Fitting an antibody to a HIT domain protein

A strand glutamate, met by two antibody arginines, marks this site on a HIT domain-containing protein from the Parcubacteria group. The binder is an antibody Fv, numbered sequentially along each chain. Its residues are labelled VH or VL, and unlabelled residues are the target's. All structures and binding effects here come from computation, not measurement.

Target sequence: MKDCIFCKIIAGEVPSEKAHHEDERIVSFPDAHPVQPGHTLVVPAKHYQWFWELPDDLANDLFKVARTLARSLKEKTGADYIQLSIVGKDVPHVHLHLIPRFTKDNPPAV

Starting design, the first baseline: VH: QVQLVQSGAEVKKPGSSVKVSCKASGGSFVRLAIHWVRQAPGQGLEWIGRIVAIYDDINYNQKFKGRATITADKSTSTAYMELSSLRSEDTAVYYCARFRYRRDSIEAYWGQGTLVTVSS VL: QIQLTQSPSSLSASVGDRVTITCSASSSIDYLYWYQQKPGKAPKAWIYYNNKLQSGVPSRFSGSGSGTDYTLTISSLQPEDFATYYCQQYSNSLMTFGGGTKVEIK

The two are predicted to dock like this:
């Protein structure tokens, strides 16, 4: 979409960090305002506003990529666990948050 | 490695159309932008437009809007630029190009160019 | 669309001269790029993000500027630097090139 910053990042049209994962349908990159060092986004290349609008195969592959990246991220950062969140408030393009967490952290209650 | 291979030179009459192809290999065709740029003999570079094939996002230089049509065929990894109502001043080398903006570099890949000559 | 005005359109200079090329944007931009082109060849990326040199570009080249006014400088012109230089910007998925500056030996 014309006004979507994630679409522009994915298309290589604006300056961006090197992706941790990059294929035709899925790209990952660091969050611009990280909650913790290593805060990573996993994003479909095609623009979908809400996660329930994703085609089934893409939704499944996003989750598979997120799990693989989460394992790598945990090892690299020494986190106790990795938080997975889908929010979508700030940027209306589906993005999965992978956030390194430590047991002393106090994330928002569910 | 990214390679962009264009169709061969064309000689056209005024009022006709030309369609130049650009076959991409290496890197993502559907996700990454493909640009079209032309250069008339002894003249500067002129951007025509670009396409991101995954969502058919196309932008044109206003000068060419209405005469240029940029398309893509995902199955063949080929982009096309068609220019209609040709005039002698459309004689130029037409390039396809890919620009990828990185934090520490710009990856710029150009096709070999396609000479289009418009003459009566 | 943002217009880029390059100056001068051409110049003649001797080996060893300091050469300065300017590029003015019709409205403020974040990033300006420079390309070098030799006859019969596609342009090469030369300077990115206003002042950063592409790999392999000699250190006698520099870029400066922000907002609307940008400069490419060659501190000591060499024979291989004779080429045409273009500034370029890419904002809101719309690209513009400057008119080019041809650098000739004399």
């Amino acid at each position: 979409m014309k006004d979507c910053i994630f679409c522009k990042i994915i298309a290589g049209e604006v300056p961006s960090e090197k992706a941790h994962h990059e294929d035709e349908r899925i790209v990952s990159f660091p969050d611009a305002h990280p909650v913790q060092p290593g805060h990573t986004l996993v994003v479909p290349a095609k623009h979908y506003q809400w996660f329930w609008e994703l085609p089934d195969d893409l939704a499944n592959d996003l989750f598979k990529v997120a799990r693989t990246l989460a394992r790598s991220l945990k090892e690299k950062t020494g986190a106790d666990y990795i938080q997975l969140s889908i929010v979508g408030k700030d940027v209306p393009h589906v993005h999965l948050h992978l956030i390194p967490r430590f047991t002393k952290d106090n994330p928002p209650a569910v | 490695q990214v390679q962009l291979v264009q169709s061969g030179a064309e000689v056209k009459k005024p009022g006709s159309s030309v369609k130049v192809s650009c076959k991409a290999s290496g890197g993502s065709f559907v996700r990454l932008a493909i640009h079209w740029v032309r250069q008339a003999p002894g003249q500067g570079l002129e951007w025509i437009g670009r396409i991101v094939a995954i969502y058919d996002d196309i932008n044109y230089n206003q000068k060419f809007k209405g005469r240029a049509t940029i398309t893509a065929d995902k199955s063949t990894s080929t982009a096309y630029m068609e220019l209609s109502s040709l005039r002698s001043e459309d004689t130029a080398v037409y390039y396809c190009a890919r620009f990828r903006y990185r934090r520490d570099s710009i990856e710029a890949y150009w096709g070999q160019g396609t000479l289009v000559t418009v003459s009566s | 669309q943002i217009q880029l005005t390059q100056s001068p359109s051409s110049l003649s200079a001797s080996v060893g001269d300091r050469v300065t090329i300017t590029c003015s944007a019709s409205s403020s931009i974040d990033y300006l790029y420079w390309y070098q082109q030799k006859p019969g060849k596609a342009p090469k990326a030369w300077i990115y993000y206003n002042n950063k040199l592409q790999s392999g570009v000699p250190s006698r080249f520099s870029g400066s500027g922000s907002g609307t006014d940008y400069t490419l400088t060659i501190s000591s012109l060499q024979p291989e630097d004779f080429a045409t230089y273009y500034c370029q910007q890419y904002s809101n998925s719309l690209m513009t090139f400057g008119g080019g500056t041809k650098v000739e030996i004399k």

VH Ala33 rests against Glu13, and VL Tyr31 against Pro15. How does VH A33W/VL Y31I change affinity? It is predicted to lower it sharply. The mutant has no reliable pose, but tryptophan may overfill alanine's space, and isoleucine offers proline no aromatic face.

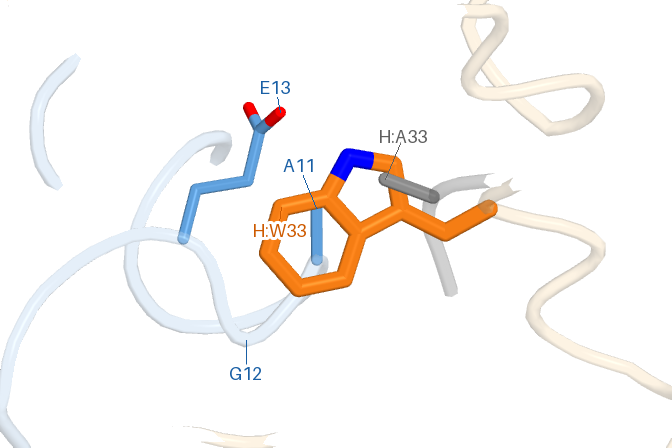
VH A33W overlaid on the baseline pose near Ala11, Gly12 and Glu13, with the old side chain gray, the new one orange and target residues blue. These views use one predicted model apiece and draw its polar contacts as dashes; a bond that most other predictions lack is treated as absent in the text.

VH Leu32 touches Ala11 and VH Tyr55 touches Cys7, both on a target helix. Is VH L32V/Y55W one to keep or cut? Cut it, since predicted binding worsens. The new contacts are uncertain, though valine may be too short or tryptophan too broad.

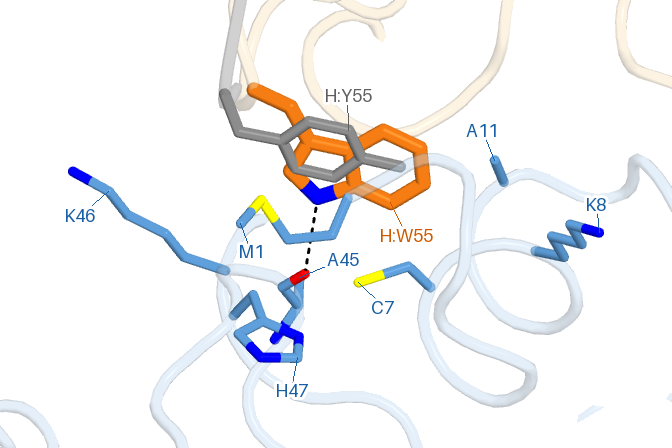
VH Y55W near Cys7, Lys46 and His47.

VH Arg31 forms a salt bridge with the strand glutamate, Glu22, hydrogen bonds to the backbones of Ile10 and Asp23, and lies against Val27 and Ala45. VH Arg50, VH Arg100 and VH Arg103 pair with Glu13, Glu22 and Glu17, respectively. Does binding rise after VH R31N/R50Y/R100K/R103K? No, it is expected to fall steeply. No dependable pose emerges, plausibly because so many charge pairs are disturbed together.

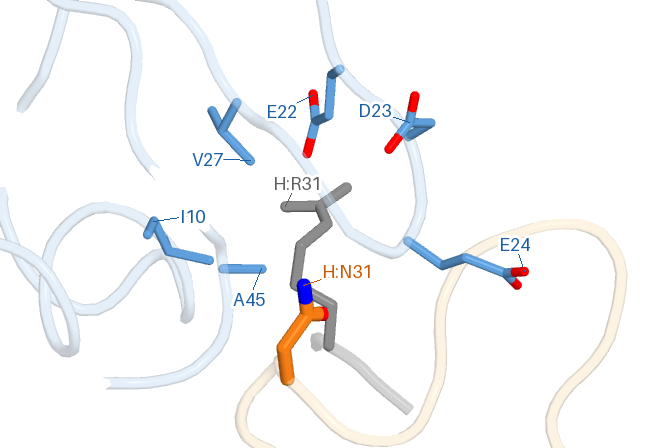
VH R31N near Ile10, Glu22 and Asp23.

VH Phe29 grazes Glu24, VH Arg31 holds Glu22, VH Val52 meets Ala11, and VH Ile54 meets Ala45 and Lys46. Is VH F29R/R31Y/V52K/I54Y worse than the baseline? Yes, its computed binding is far worse. Its placement is unresolved, but giving up a salt bridge and putting charge or bulk at nonpolar contacts could each contribute.

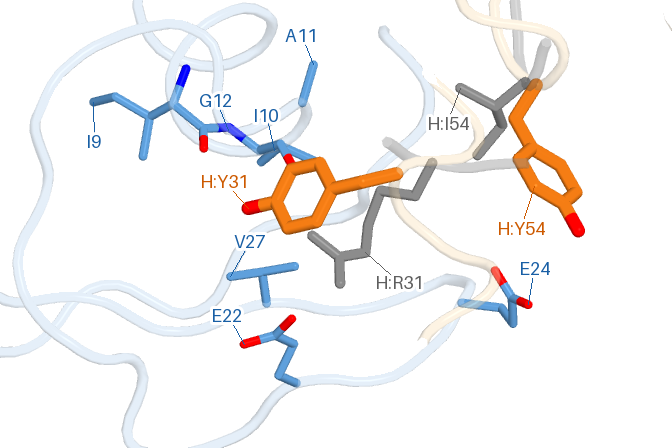
VH R31Y/I54Y overlaid on the baseline pose near Ile10, Ala11 and Glu22.

VH Arg100 also pairs with Glu22. If VH R100K were built, would it beat the baseline? Probably not, as it is predicted to fall short. The pose becomes uncertain although the charge is retained, suggesting that arginine's reach or its flat, hydrogen-bonding guanidinium group matters here.

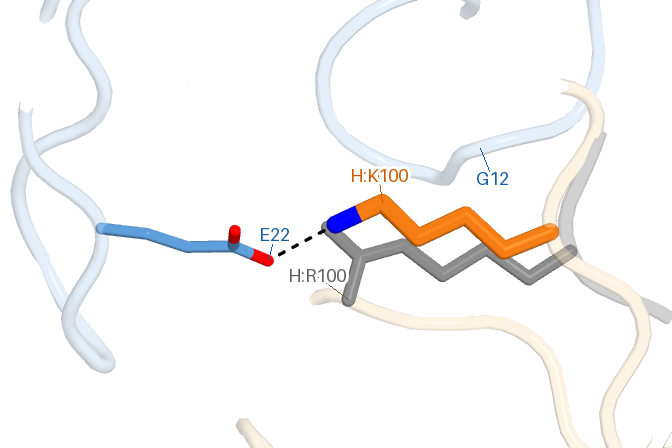
VH R100K near Gly12 and Glu22.

VH Ser28 hydrogen bonds to Glu24, while VH Arg31, VH Arg50 and VH Arg103 engage their glutamates. Would VH S28R/R31K/R50F/R103K make a stronger or weaker binder? A much weaker one, by prediction. Its contacts cannot be assigned, but phenylalanine cannot form the salt bridge to Glu13, and the lysines may imitate arginine poorly.

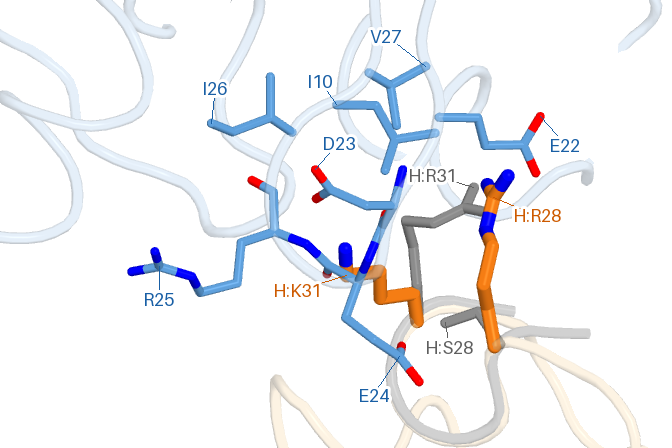
VH S28R/R31K overlaid on the baseline pose near Glu22, Asp23 and Glu24.

VH Phe99, in CDR-H3, only brushes Gly12. How does VH F99S change affinity? Predicted affinity drops a long way. There is no trustworthy pose, and so faint a contact does not explain the loss. A large hydrophobic side chain here may support the antibody's own loop.

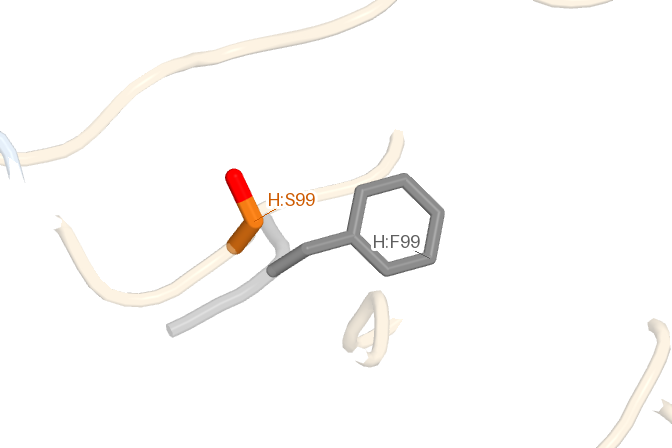
VH F99S overlaid on the baseline pose, with no target residue close enough to draw.

VH Arg102, in the same loop, makes only glancing contact with Ser16 and Glu22. What is the call on VH R102F: keep, cut or indifferent? Keep, because modelled binding improves greatly, and this becomes the baseline. The ring settles against Lys18, and VH Tyr55 gains contact with His47, including a hydrogen bond to its backbone. Phenylalanine probably suits the lysine's hydrocarbon stem while removing a positive charge from its neighborhood.

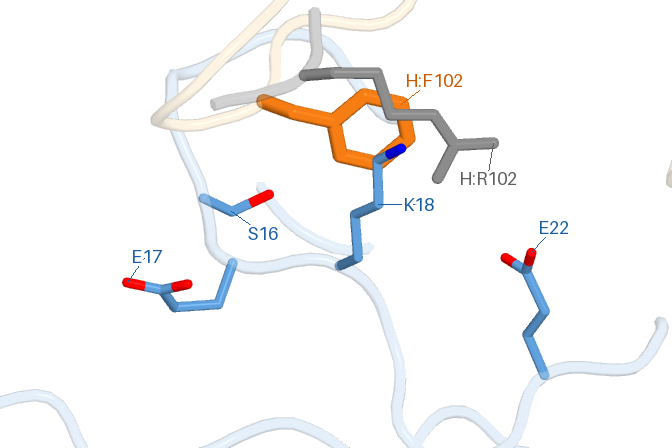
VH R102F near Ser16, Lys18 and Glu22.

VH Arg31 and VH Arg100 share Glu22. VH Tyr101 covers Glu13 and Val14 and bonds backbone to backbone with Gly12 and Ser16, while VL Tyr90 hydrogen bonds to Glu13. Does binding rise after VH R31G/R100L/Y101E with VL Y90T? No, the prediction falls heavily. No clear pose remains, and likely causes include losing both salt bridges to Glu22 and placing an acid beside Glu13.

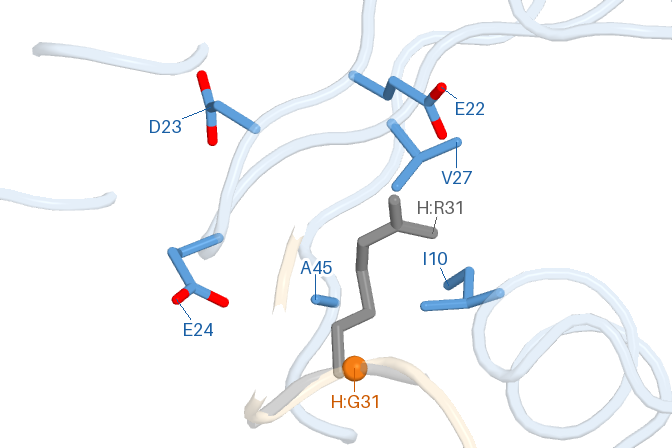
VH R31G overlaid on the baseline pose near Ile10, Glu22 and Val27.

VH Ser28 bonds to Glu24, and VH Arg103 has a salt bridge to Glu17 and a backbone hydrogen bond with Ser16. Is VH S28D/R103V worse than the baseline? No, it is predicted to bind better, and both swaps carry forward. VH Val103 keeps the backbone bond and lies along Pro15, Ser16 and Glu17, so that salt bridge appears dispensable. VH Asp28 sits against Asp23 and Glu24, and VH Arg31 now touches Glu24 too. The closer fit may outweigh repulsion between the new aspartate and Glu22 and Glu24.

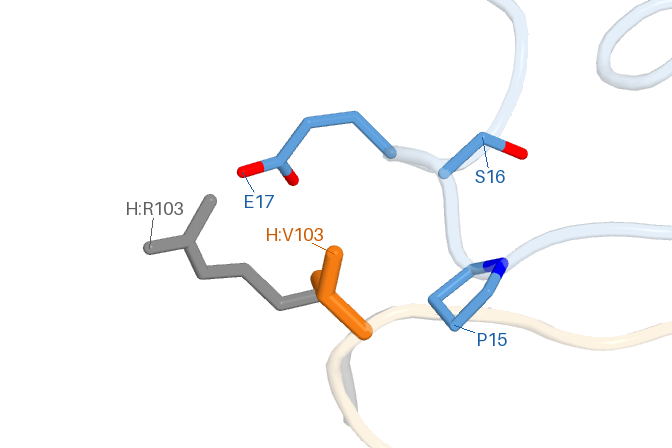
VH R103V near Pro15, Ser16 and Glu17.

VH Arg31 still ties Glu22 to the backbones of Ile10 and Asp23. Would VH R31N alone beat the baseline? Probably not, since it is expected to fall far short. The mutant cannot be placed with confidence. Asparagine can hydrogen bond, but presumably lacks the length and charge to serve these partners together.

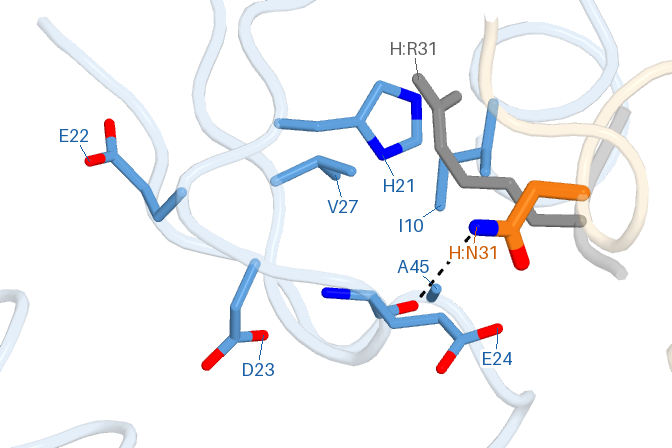
VH R31N near Ile10, Glu22, Asp23 and Glu24.

VH Asp28 contacts Asp23 and Glu24, acid against acid. Would reverting it with VH D28S give a stronger or weaker binder? Weaker, in the prediction, so the aspartate stays. Serine regains its hydrogen bond to Glu24, but VH Arg31 loses its packing and its backbone hydrogen bond with that residue. Aspartate may therefore help by positioning CDR-H1.

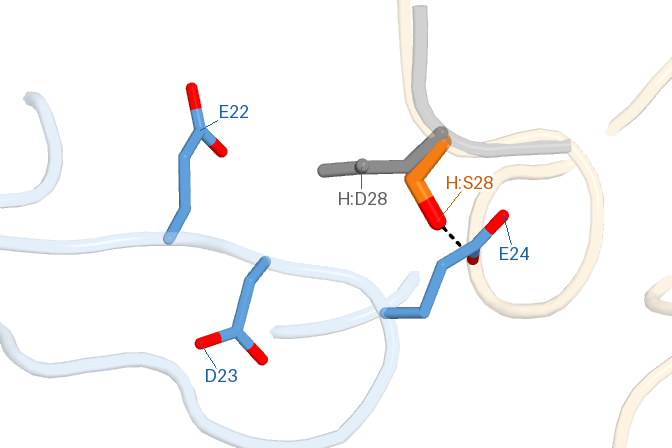
VH D28S near Glu22, Asp23 and Glu24.

VH Leu32 leans on Ala11, and VL Tyr90 both touches and hydrogen bonds to Glu13. How does VH L32V/VL Y90K change affinity? Computed affinity is much lower. Valine scarcely reaches Ile10 and Ala11, and lysine bonds to the backbone of Glu13 without forming a salt bridge. VH Arg100 gains Gly12, but VH Arg31 loses Glu24 and VH Tyr101 loses Val14. Either swap could be unsettling the fit.

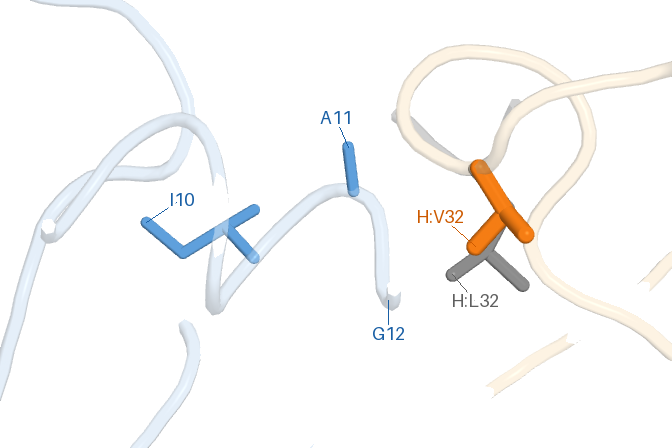
VH L32V near Ile10, Ala11 and Gly12.

VH Asp28 adjoins Asp23 and Glu24, VH Tyr55 meets Cys7, VH Tyr101 spans Glu13 to Pro15, and VH Ser105 skims Lys18. Should VH D28G/Y55L/Y101K/S105E be kept or cut? Cut, as predicted binding worsens greatly. VH Glu105 gains a salt bridge to Lys18, but VH Glu107 loses its own. VH Gly28 makes a backbone hydrogen bond to Glu24 while VH Val30 and VH Arg31 lose theirs. The leucine and lysine keep the tyrosines' partners and add contacts to Lys46 and the Glu13 backbone, respectively. These exchanges may not repay the loss of the aspartate and two aromatic rings.

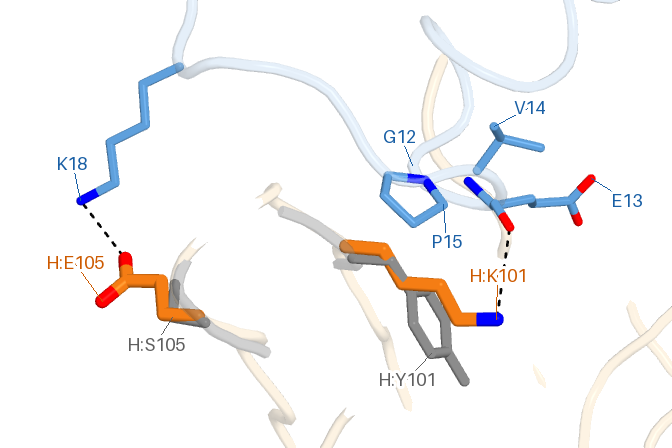
VH Y101K/S105E near Glu13, Val14, Pro15 and Lys18.

VH Phe99 brushes Gly12, VL Ser93 grazes Glu13, and VL Gln54 and VL Ser91 have no lasting target contact. Does binding rise after VH F99I with VL Q54E/S91E/S93R? Yes, it is predicted to rise, and all four swaps are kept. VL Arg93 hydrogen bonds to the backbone of Lys2 and lies against Lys2, Glu13 and the like-charged Lys8. VH Ile99 still only skims Gly12, and neither new glutamate engages the target steadily. VH Arg100 gains Gly12, while VH Glu107 loses its salt bridge to Lys18. The new arginine's reach may help, and isoleucine may supply bulk that serine lacked, but no swap can be credited alone.

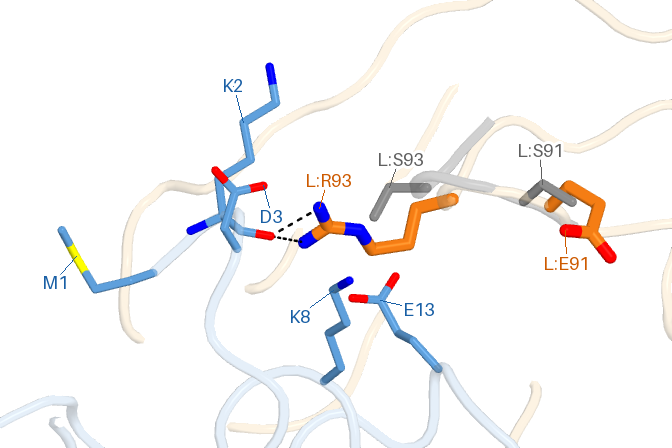
VL S91E/S93R near Lys2, Lys8 and Glu13.

This mutant is the best overall, with a confidently modelled interface and far better predicted binding than the start. It carries VH S28D/F99I/R102F/R103V and VL Q54E/S91E/S93R.

Final design: VH: QVQLVQSGAEVKKPGSSVKVSCKASGGDFVRLAIHWVRQAPGQGLEWIGRIVAIYDDINYNQKFKGRATITADKSTSTAYMELSSLRSEDTAVYYCARIRYFVDSIEAYWGQGTLVTVSS VL: QIQLTQSPSSLSASVGDRVTITCSASSSIDYLYWYQQKPGKAPKAWIYYNNKLESGVPSRFSGSGSGTDYTLTISSLQPEDFATYYCQQYENRLMTFGGGTKVEIK

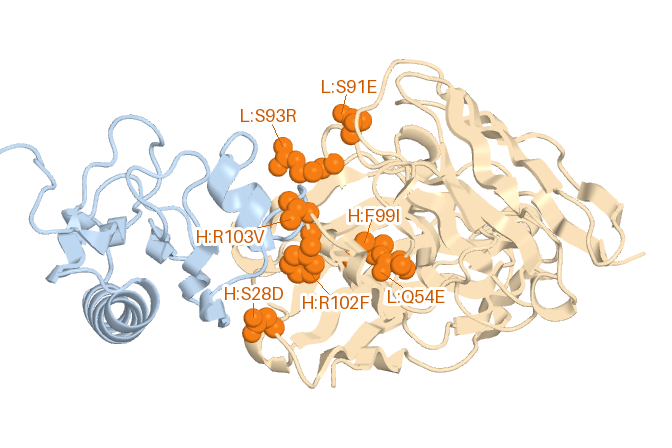
The whole final complex, with the target pale blue, the binder pale orange and side chains that differ from the start as orange spheres.

For this target, the predictions favor arginines at VH 31 and VH 100 to hold Glu22, phenylalanine at VH 102 against Lys18, and aspartate over serine at VH 28 despite its acidic neighbors. They also favor hydrophobic bulk at VH 99. Each preference has support from a single swap.

With less certainty, because these positions changed only in groups, they favor VH Arg50, VH Tyr101, VL Tyr90 and a small VH Ala33 around Glu13, with VL Arg93 reaching toward Lys2. The same holds for VH Leu32, VH Val52 and VH Tyr55 along the helix, and VH Val103 and VL Tyr31 by Pro15. They argue against shortening the arginines at Glu22, putting a small polar residue at VH 99, and choosing a side chain by charge alone.